# Mutating an antibody Fv against a bacterial nucleotidyltransferase domain protein

The target was a bacterial nucleotidyltransferase domain-containing protein, or possibly one domain of it.

Target sequence: MILKNLDPELINEIVQRLVNALKPEKIYLFGSHAYGQPNDDSDVDLLIVVEDTDIPNRKKADDGYHALSGLLLPAEIKVVKQAEFDKRSKWLNSIERVVSEKGKTLYVRYG

Starting antibody Fv: VH: EVQLVESGGGLIQPGGSLRLSCAASGLTISDHILSWVRQAPGKGLEWVSVLQLTGLAYYAGSVKGRFTISRDNSKNTLYLQMNSLRAEDTAVYYCARPPTEEDPEVWGQGTTVTVSS VL: DIQMTQSPSSLSASVGDRVTITCRASQSIRKYLNWYQQKPGKAPKLLIYAANKLESGVPSRFSGSGSGTDFTLTISSLQPEDFATYYCQQNYDPSGPTFGPGTKVDIK

Predicted complex (target, then binder):
């Protein structure tokens, strides 16, 4: 299955698993699946914004990978804290800025 | 101007079905999280269901299996299909865009559902 | 499901009074607690999000505090337009937000 046209059910499963595991503020899809031309080798690129805590971003990213492990999905997960995301999204050429401008929002915390 | 307008409420017997509609204007319904919240007469607010950005639906335990949230993007309209209605489903039903960091809340005026024999 | 409780269920107060309303969650919801105001016949209005952050356009006499399971809404000097019912709501649970039962603030 070509990942360019991700199945809506797969997208929903990804979101459900990541939200359950990470309780994030936002999940973005970026890279070729969001605004490029994906091929069979393209990763699903996910940027996940989480609340500011002392827990390292790498530990949260590991939790994210664990949550997706059963999907046989070539995924790349980047976790950033809210404060880091807000700061870096204002800087030219940062991944956070590209994601905020061109990424596809898959999840946002709602009240 | 962003507006949500509910319709389809009425009087129904227990065990019956109703479909509520929520027509949106000033927003594209497929770009937003949308929810149903109800309020029984003289009682507090109860969240009922949400349709997330990706189309993933969640339901309160009290309605799961009986209610279905959906949307028709061509009509810019959200729906709540309510089956197997019970007296405790009697309420004003609000359609809402819940608040997020990116978008302020929007609420409809509500539509009244009365489930009585 | 995360159960929310509020105290008191109702109170009577005069214009100018300091009013305090509490909310408790059945498990930790960290900071993910909102406060809503509702007047009769009207839709609810968000006042406070993330436990202590004031929504745009909301008067500064409203404030929120707490984290974990115990939260407080304070109105520092009650105004005539503040007579309403106040609801807390958790938005921690990914399967959906839930409201507290409400606190009615009446004129004394």
């Amino acid at each position: 299955m070509i990942l360019k046209n991700l199945d809506p059910e797969l997208i929903n499963e990804i979101v459900q698993r990541l939200v359950n595991a990470l309780k994030p503020e936002k999940i973005y899809l970026f890279g070729s699946h969001a605004y490029g031309q994906p091929n069979d080798d393209s990763d699903v690129d996910l940027l996940i914004v989480v609340e500011d805590t002392d827990i390292p971003n790498r530990k949260k990213a590991d939790d994210g990978y664990h949550a997706l492990s059963g999907l046989l999905l070539p995924a790349e997960i980047k976790v950033v804290k809210q404060a880091e995301f807000d700061k870096r999204s204002k800087w030219l050429n940062s991944i956070e800025r590209v994601v905020s401008e061109k990424g596809k929002t898959l999840y946002v915390r709602y009240g | 101007e962003v507006q949500l307008v509910e319709s389809g409420g009425g009087l129904i017997q227990p065990g019956g079905s109703l479909r509520l509609s929520c027509a949106a204007s000033g927003l594209t319904i497929s770009d937003h999280i949308l929810s149903w919240v109800r309020q029984a007469p003289g009682k507090g607010l109860e969240w009922v269901s949400v349709l997330q950005l990706t189309g993933l639906a969640y339901y309160a335990g009290s309605v799961k299996g009986r209610f279905t949230i959906s949307r028709d993007n061509s009509k810019n309209t959200l729906y709540l299909q309510m089956n197997s209605l019970r007296a405790e489903d009697t309420a004003v039903y609000y359609c809402a865009r819940p608040p997020t960091e990116e978008d302020p809340e929007v609420w409809g005026q509500g539509t009244t559902v009365t489930v009585s024999s | 499901d995360i159960q929310m409780t509020q105290s008191p269920s109702s109170l009577s107060a005069s214009v100018g009074d300091r009013v305090t309303i509490t909310c408790r969650a059945s498990q930790s919801i960290r900071k993910y607690l909102n406060w809503y105001q509702q007047k009769p016949g009207k839709a609810p209005k968000l006042l406070i999000y993330a436990a202590n952050k004031l929504e745009s356009g909301v008067p500064s006499r409203f404030s929120g505090s707490g984290s974990g399971t115990d939260f407080t809404l304070t109105i520092s000097s009650l105004q005539p337009e503040d007579f309403a019912t106040y609801y807390c709501q958790q938005n921690y649970d990914p399967s959906g937000p839930t409201f507290g039962p409400g606190t009615k603030v009446d004129i004394k």

The site spanned a helix face from Ile11 to Asn20, strand residues including Glu25, Lys26 and Thr105 to Val108, and loop residues including Lys23, Glu51 and the tail of Arg109, Tyr110 and Gly111. Here, H: and L: mark the antibody's heavy and light chains, each numbered sequentially, and target residues have no prefix. All structures and binding effects were predicted by a model, and none was measured experimentally.

Each design was built from the best one so far, called the reference, and compared with it.

## Tyrosine in place of H:Leu53

In CDR-H2, H:Leu53 rested against Thr105 and Tyr107. Tyrosine in its place was expected to hurt binding, so the starting Fv remained the reference. The ring kept Thr105 but exchanged Tyr107 for Val108. A bulkier side chain may have fitted this strand less well, although the contacts showed no clear cause.

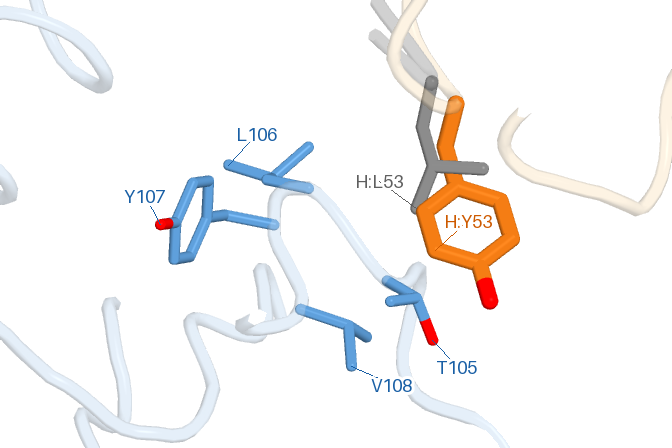
Tyrosine (orange) in place of H:Leu53 (gray), with target residues Thr105, Tyr107 and Val108 (blue). Here and below, any dashes link polar atoms that lie close in one sampled model; the text goes by what most predictions agree on, which may be fewer bonds.

## Histidine in place of H:Thr54, phenylalanine in place of L:Tyr32

H:Thr54 touched Ile11 and Leu106 and hydrogen-bonded to Asn12, while L:Tyr32 lay against Arg109 and hydrogen-bonded to Glu25 and Glu51. Together, the mutations were expected to hurt.

Histidine bonded to the Thr105 backbone instead of Asn12. Phenylalanine preserved the ring's packing but had no hydroxyl to offer the two glutamates. Either change could have been responsible.

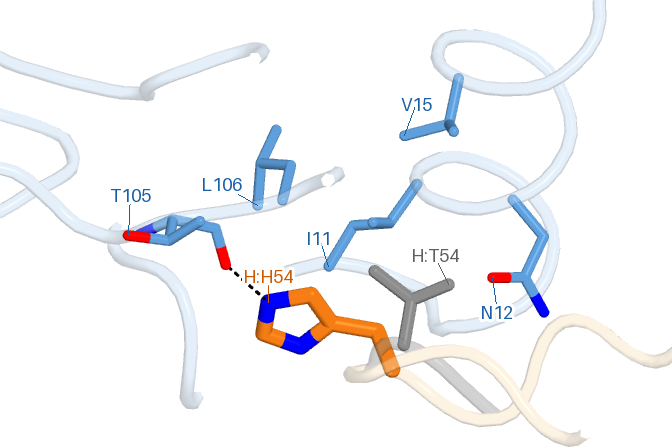
Histidine in place of H:Thr54, with the target's Ile11, Asn12, Thr105 and Leu106.

## Tryptophan in place of H:Tyr58

H:Tyr58, in CDR-H2, only grazed Gln16. Tryptophan here was expected to help, and this design became the reference.

The indole hydrogen-bonded to Gln16 and settled against Gln16, Tyr107 and Tyr110. Its larger surface probably bridged the helix and the target's final segment while still offering a polar group. Elsewhere, the L:Tyr92 backbone gained a hydrogen bond to Arg109.

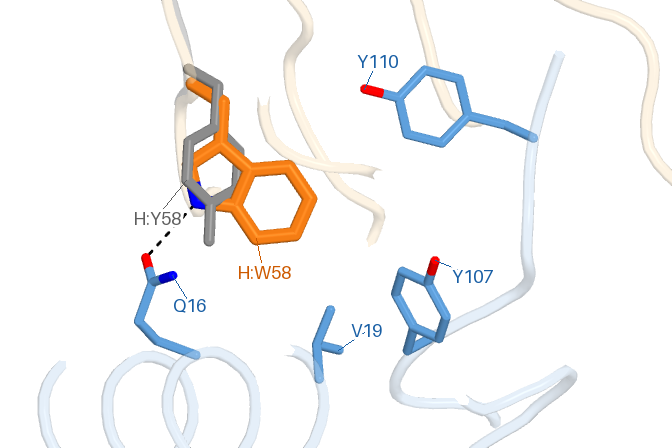
Tryptophan in place of H:Tyr58, with the target's Gln16, Val19, Tyr107 and Tyr110.

## Threonines in place of L:Asn91 and L:Ser95

In CDR-L3, L:Asn91 touched Gly111 and hydrogen-bonded to the Tyr110 backbone, while its own backbone bonded to Arg109. L:Ser95 had no lasting partner on the target. The pair was expected to help, and both threonines joined H:Trp58 in the reference.

L:Thr91 kept Arg109 and Gly111 but gave up the Tyr110 bond, and L:Thr95 only brushed Gln16 and Asn20. Meanwhile, H:Trp58 traded Tyr110 for Val19, and L:Pro94 came against Tyr110. The benefit may have come from a better-seated loop, but neither mutation could be credited alone.

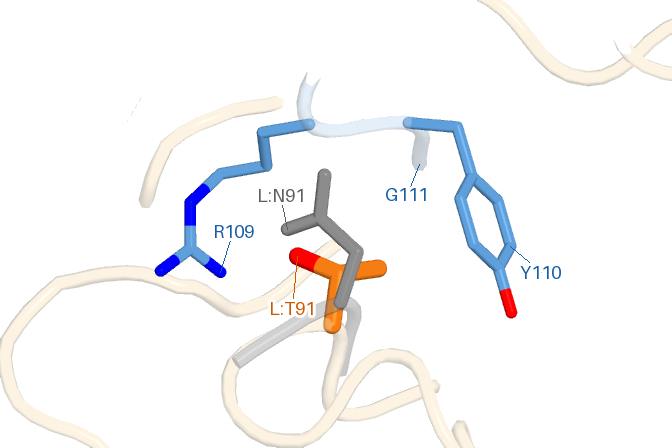
Threonine in place of L:Asn91, with the target's Arg109, Tyr110 and Gly111.

## Isoleucine in place of L:Tyr92

L:Tyr92 leaned on Lys23 and bonded to Arg109 through its backbone. Isoleucine was expected to hurt and was not kept. The backbone bond survived, but the Lys23 contact disappeared, as did the salt bridge from H:Glu101 to Lys26. A broad ring probably covered lysine's long side chain better than a short, branched residue could.

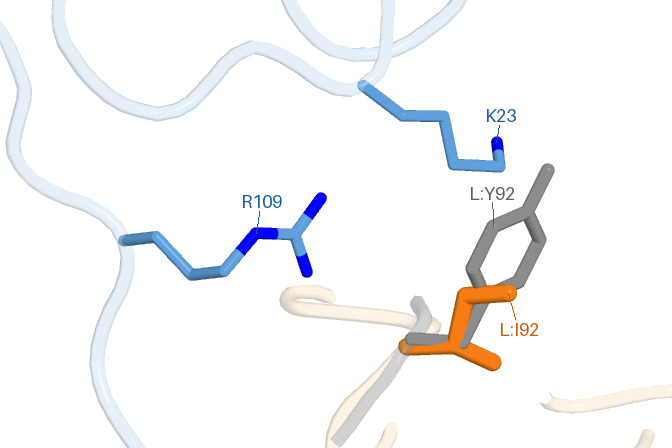
Isoleucine in place of L:Tyr92, with the target's Lys23 and Arg109.

## Valine in place of H:Ile33

H:Ile33, in CDR-H1, contacted Val108 and Tyr110. Shortening it to valine was expected to make little difference, and the reference stood. Valine still reached Tyr110, and H:Leu53 picked up Val108, perhaps compensating for the missing carbon. The H:Glu101 salt bridge was lost again, without an evident penalty.

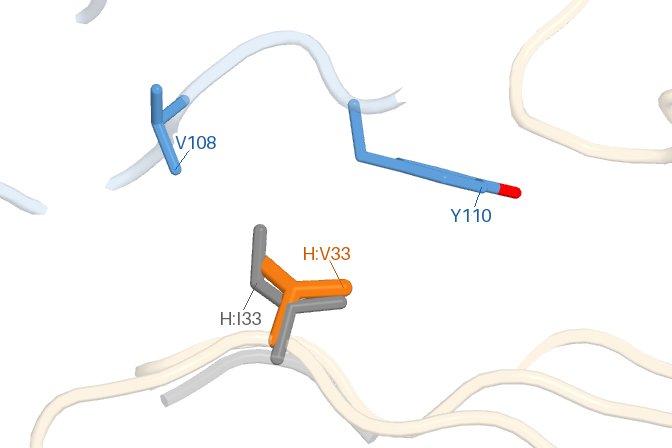
Valine in place of H:Ile33, with the target's Val108 and Tyr110.

## Isoleucine in place of H:Leu56

H:Leu56 lay along the helix at Asn12, Val15 and Gln16. The switch to its isomer was expected to hurt, so leucine stayed. Isoleucine retained both polar neighbors but missed Val15. Branching closer to the backbone probably drew its bulk away from that hydrophobic spot.

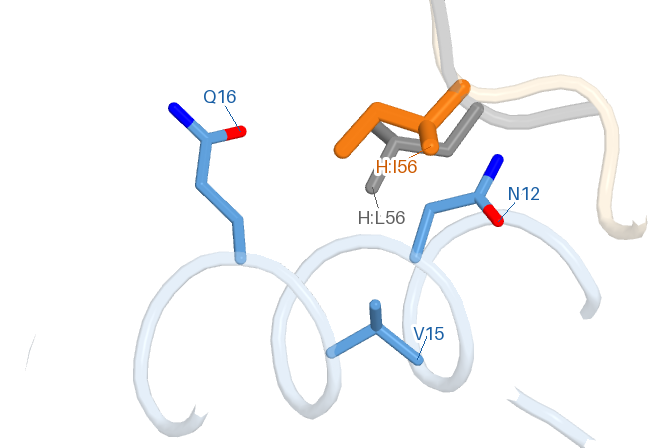
Isoleucine in place of H:Leu56, with the target's Asn12, Val15 and Gln16.

## Glutamate in place of H:Thr100, asparagine in place of L:Lys31

H:Thr100, in CDR-H3, sat against Val108 and Tyr110, whereas L:Lys31 scarcely reached Glu51. This combination was expected to hurt.

Neither new residue held a steady target contact. CDR-H3 also lost the H:Pro99 backbone bond to Gly111 and the H:Glu102 salt bridge to Lys26. A carboxylate beside a largely nonpolar patch may have displaced the loop, though removing a positive charge near Glu51 could also have contributed.

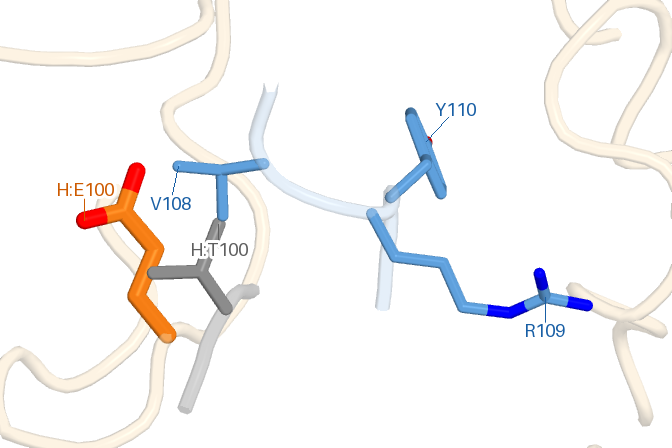
Glutamate in place of H:Thr100, with the target's Val108, Arg109 and Tyr110.

## Histidines in place of H:Pro99 and L:Arg30

H:Pro99 touched Gly111 and shared a backbone hydrogen bond with it, and L:Arg30 formed a salt bridge with Glu51. The histidines were expected neither to help nor to hurt, and were not carried forward.

H:His99 preserved both Gly111 interactions. L:His30 hydrogen-bonded to Glu51, while L:Tyr32 lost its bond to that residue. The rearranged polar contacts may have been roughly equivalent to the old ones.

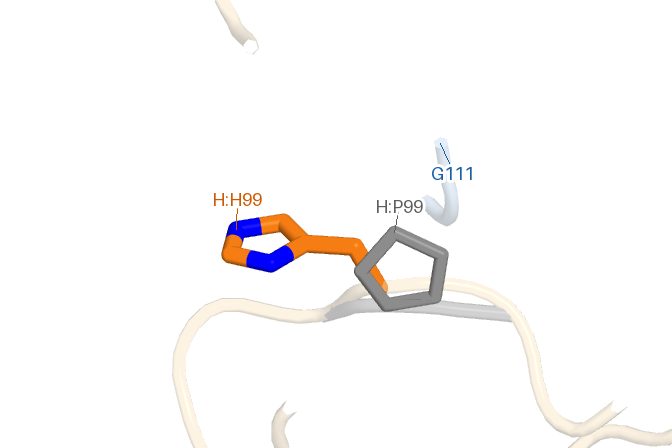
Histidine in place of H:Pro99, with the target's Gly111.

## Leucine in place of H:Ile33, asparagine in place of L:Pro94

H:Ile33 met Val108 and Tyr110. L:Pro94 nestled among Val19, Tyr107 and Tyr110, with a backbone bond to the last. Replacing both was expected to hurt.

Leucine kept only Tyr110. Asparagine hydrogen-bonded to Tyr107 and the Tyr110 backbone and touched Arg109, but left Val19. The new bonds may not have repaid the loss of proline's nonpolar fit and rigidity, although leucine's share was unknown.

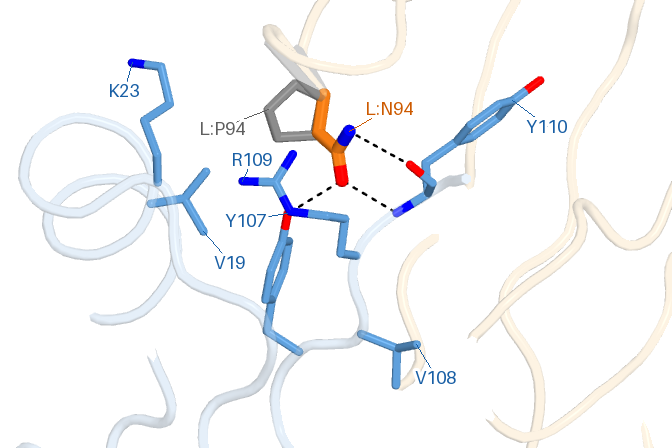
Asparagine in place of L:Pro94, with the target's Val19, Tyr107, Arg109 and Tyr110.

## Methionine in place of H:Pro99, proline in place of L:Arg30

In the reference, H:Pro99 still held Gly111 and L:Arg30 still paired with Glu51. Little change in binding was expected from these mutations, and neither was adopted.

Methionine maintained the backbone bond to Gly111 without packing against it, and proline only skimmed Glu51. This suggested that the side chain at H:99 mattered little and that the Glu51 salt bridge was dispensable.

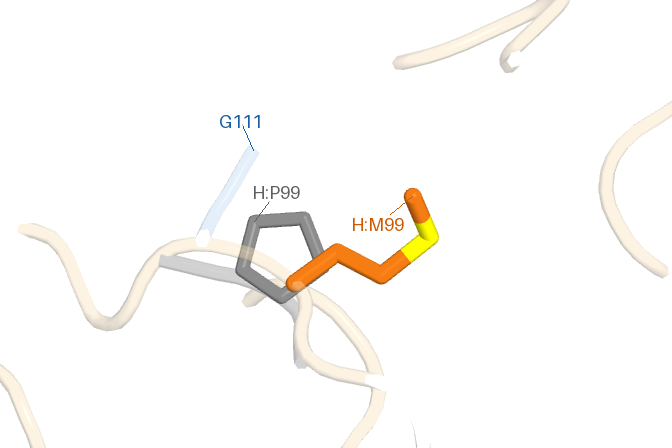
Methionine in place of H:Pro99, with the target's Gly111.

## Aspartate in place of L:Asn34

L:Asn34, in CDR-L1, made only glancing contact with Gly111. Aspartate was expected to leave binding about the same, so the reference was unchanged. The similarly sized side chain packed against Gly111 without altering other contacts, apparently too small a gain to matter.

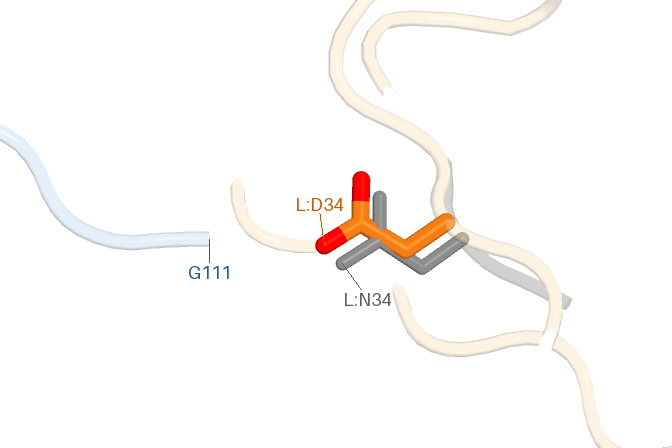
Aspartate in place of L:Asn34, with the target's Gly111.

## Valine in place of H:Leu53, serine in place of H:Pro98

H:Leu53 now touched only Thr105, and H:Pro98 bordered Tyr110. The two mutations were expected to hurt.

Serine stayed against Tyr110, but valine fell short of the target. Nearby, H:Thr54 lost Ile11 and H:Leu56 lost Gln16. The shorter side chain may have unsettled CDR-H2, or serine may have loosened CDR-H3.

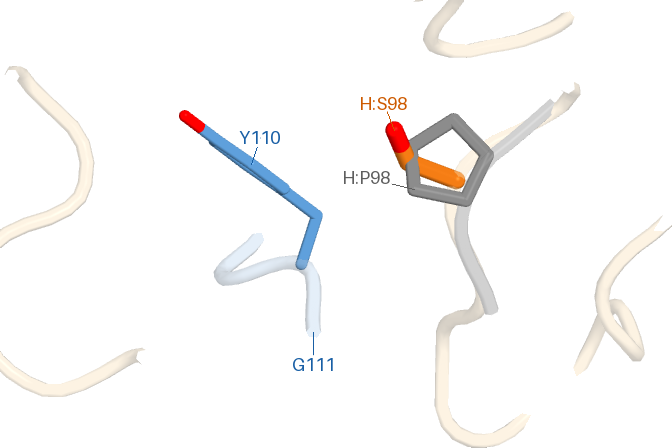
Serine in place of H:Pro98, with the target's Tyr110 and Gly111.

## Glutamate in place of L:Pro97

L:Pro97 was another of the residues surrounding Tyr110. Putting glutamate there was expected to hurt. It still touched the tyrosine, and the contacts lost elsewhere, with Thr105 and Lys26, had also vanished in neutral designs. The likelier costs were a charge in nonpolar surroundings or the loss of proline's backbone constraint.

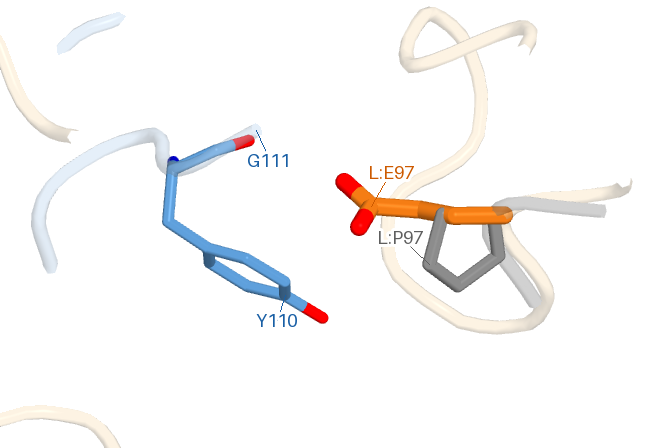
Glutamate in place of L:Pro97, with the target's Tyr110 and Gly111.

## Leucine in place of H:Glu101

H:Glu101 formed a salt bridge with Lys26 but also sat near the negatively charged Asp86. No appreciable effect was expected from leucine, and glutamate was retained. Leucine merely brushed Gln82. It removed an attraction and a repulsion together, and the two may have roughly canceled.

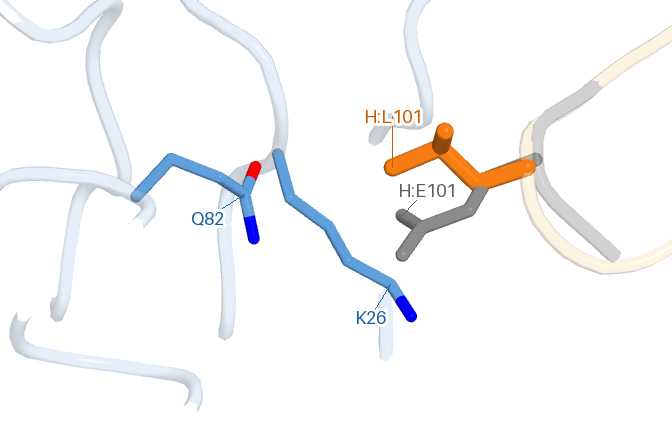
Leucine in place of H:Glu101, with the target's Lys26 and Gln82.

## Threonines in place of H:Leu53 and L:Pro94

H:Leu53 rested on Thr105, and L:Pro94 on Val19, Tyr107 and Tyr110. Threonine at both positions was expected to hurt.

H:Thr53 made no steady contact, and its neighbors lost interactions with Ile11, Asn12 and Gln16, much as in the design with valine there. L:Thr94, like asparagine before it, bonded to Tyr107 but abandoned Val19. Both patterns suggested poorer coverage of the helix, though their effects could not be separated.

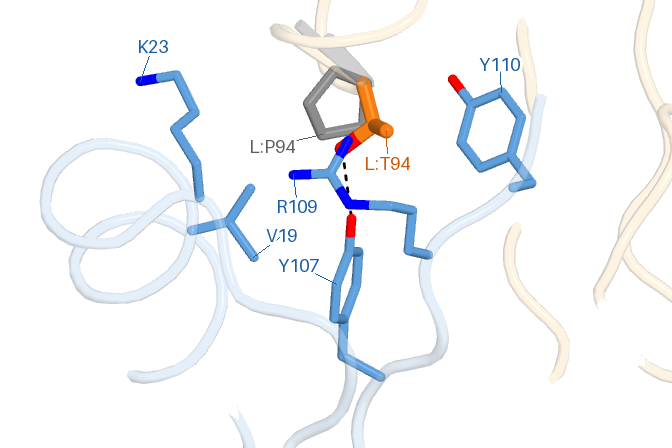
Threonine in place of L:Pro94, with the target's Val19, Tyr107, Arg109 and Tyr110.

## The final design

The best design carried tryptophan in place of H:Tyr58 and threonines in place of L:Asn91 and L:Ser95. It was predicted to bind better than the starting Fv, and its interface was modeled with confidence.

Final sequence: VH: EVQLVESGGGLIQPGGSLRLSCAASGLTISDHILSWVRQAPGKGLEWVSVLQLTGLAWYAGSVKGRFTISRDNSKNTLYLQMNSLRAEDTAVYYCARPPTEEDPEVWGQGTTVTVSS VL: DIQMTQSPSSLSASVGDRVTITCRASQSIRKYLNWYQQKPGKAPKLLIYAANKLESGVPSRFSGSGSGTDFTLTISSLQPEDFATYYCQQTYDPTGPTFGPGTKVDIK

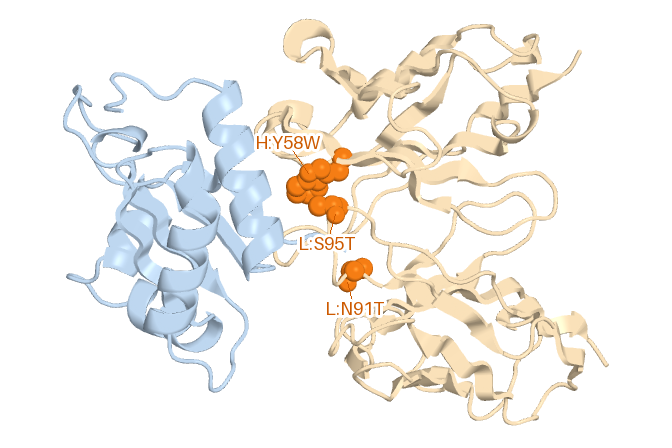
The final complex, with the target in pale blue, the antibody in pale orange and the mutated side chains as orange spheres.

## What the predictions favored for this target

The predictions favored a largely nonpolar enclosure for Tyr110, formed by H:Ile33, H:Val50, H:Pro98, H:Thr100, L:Pro94 and L:Pro97, with valine tolerated at H:33. Along the helix and adjoining strand, they preferred a large aromatic hydrogen-bond donor at H:58 and leucines at H:53 and H:56. In CDR-L3, they favored tyrosine at L:92 against Lys23 and the threonine pair at L:91 and L:95. The hydroxyl-bearing H:Thr54 and L:Tyr32 also appeared worth keeping, though they were changed only together.

H:99, H:101, L:30 and L:34 accepted the replacements tried, even when a salt bridge disappeared. The predictions argued against acidic residues at L:97 and probably H:100, and against giving up contact with Val15 or Lys23. Less certainly, because the mutations came in pairs, they also disfavored short side chains at H:53 and trading proline's fit at L:94 for extra hydrogen bonds.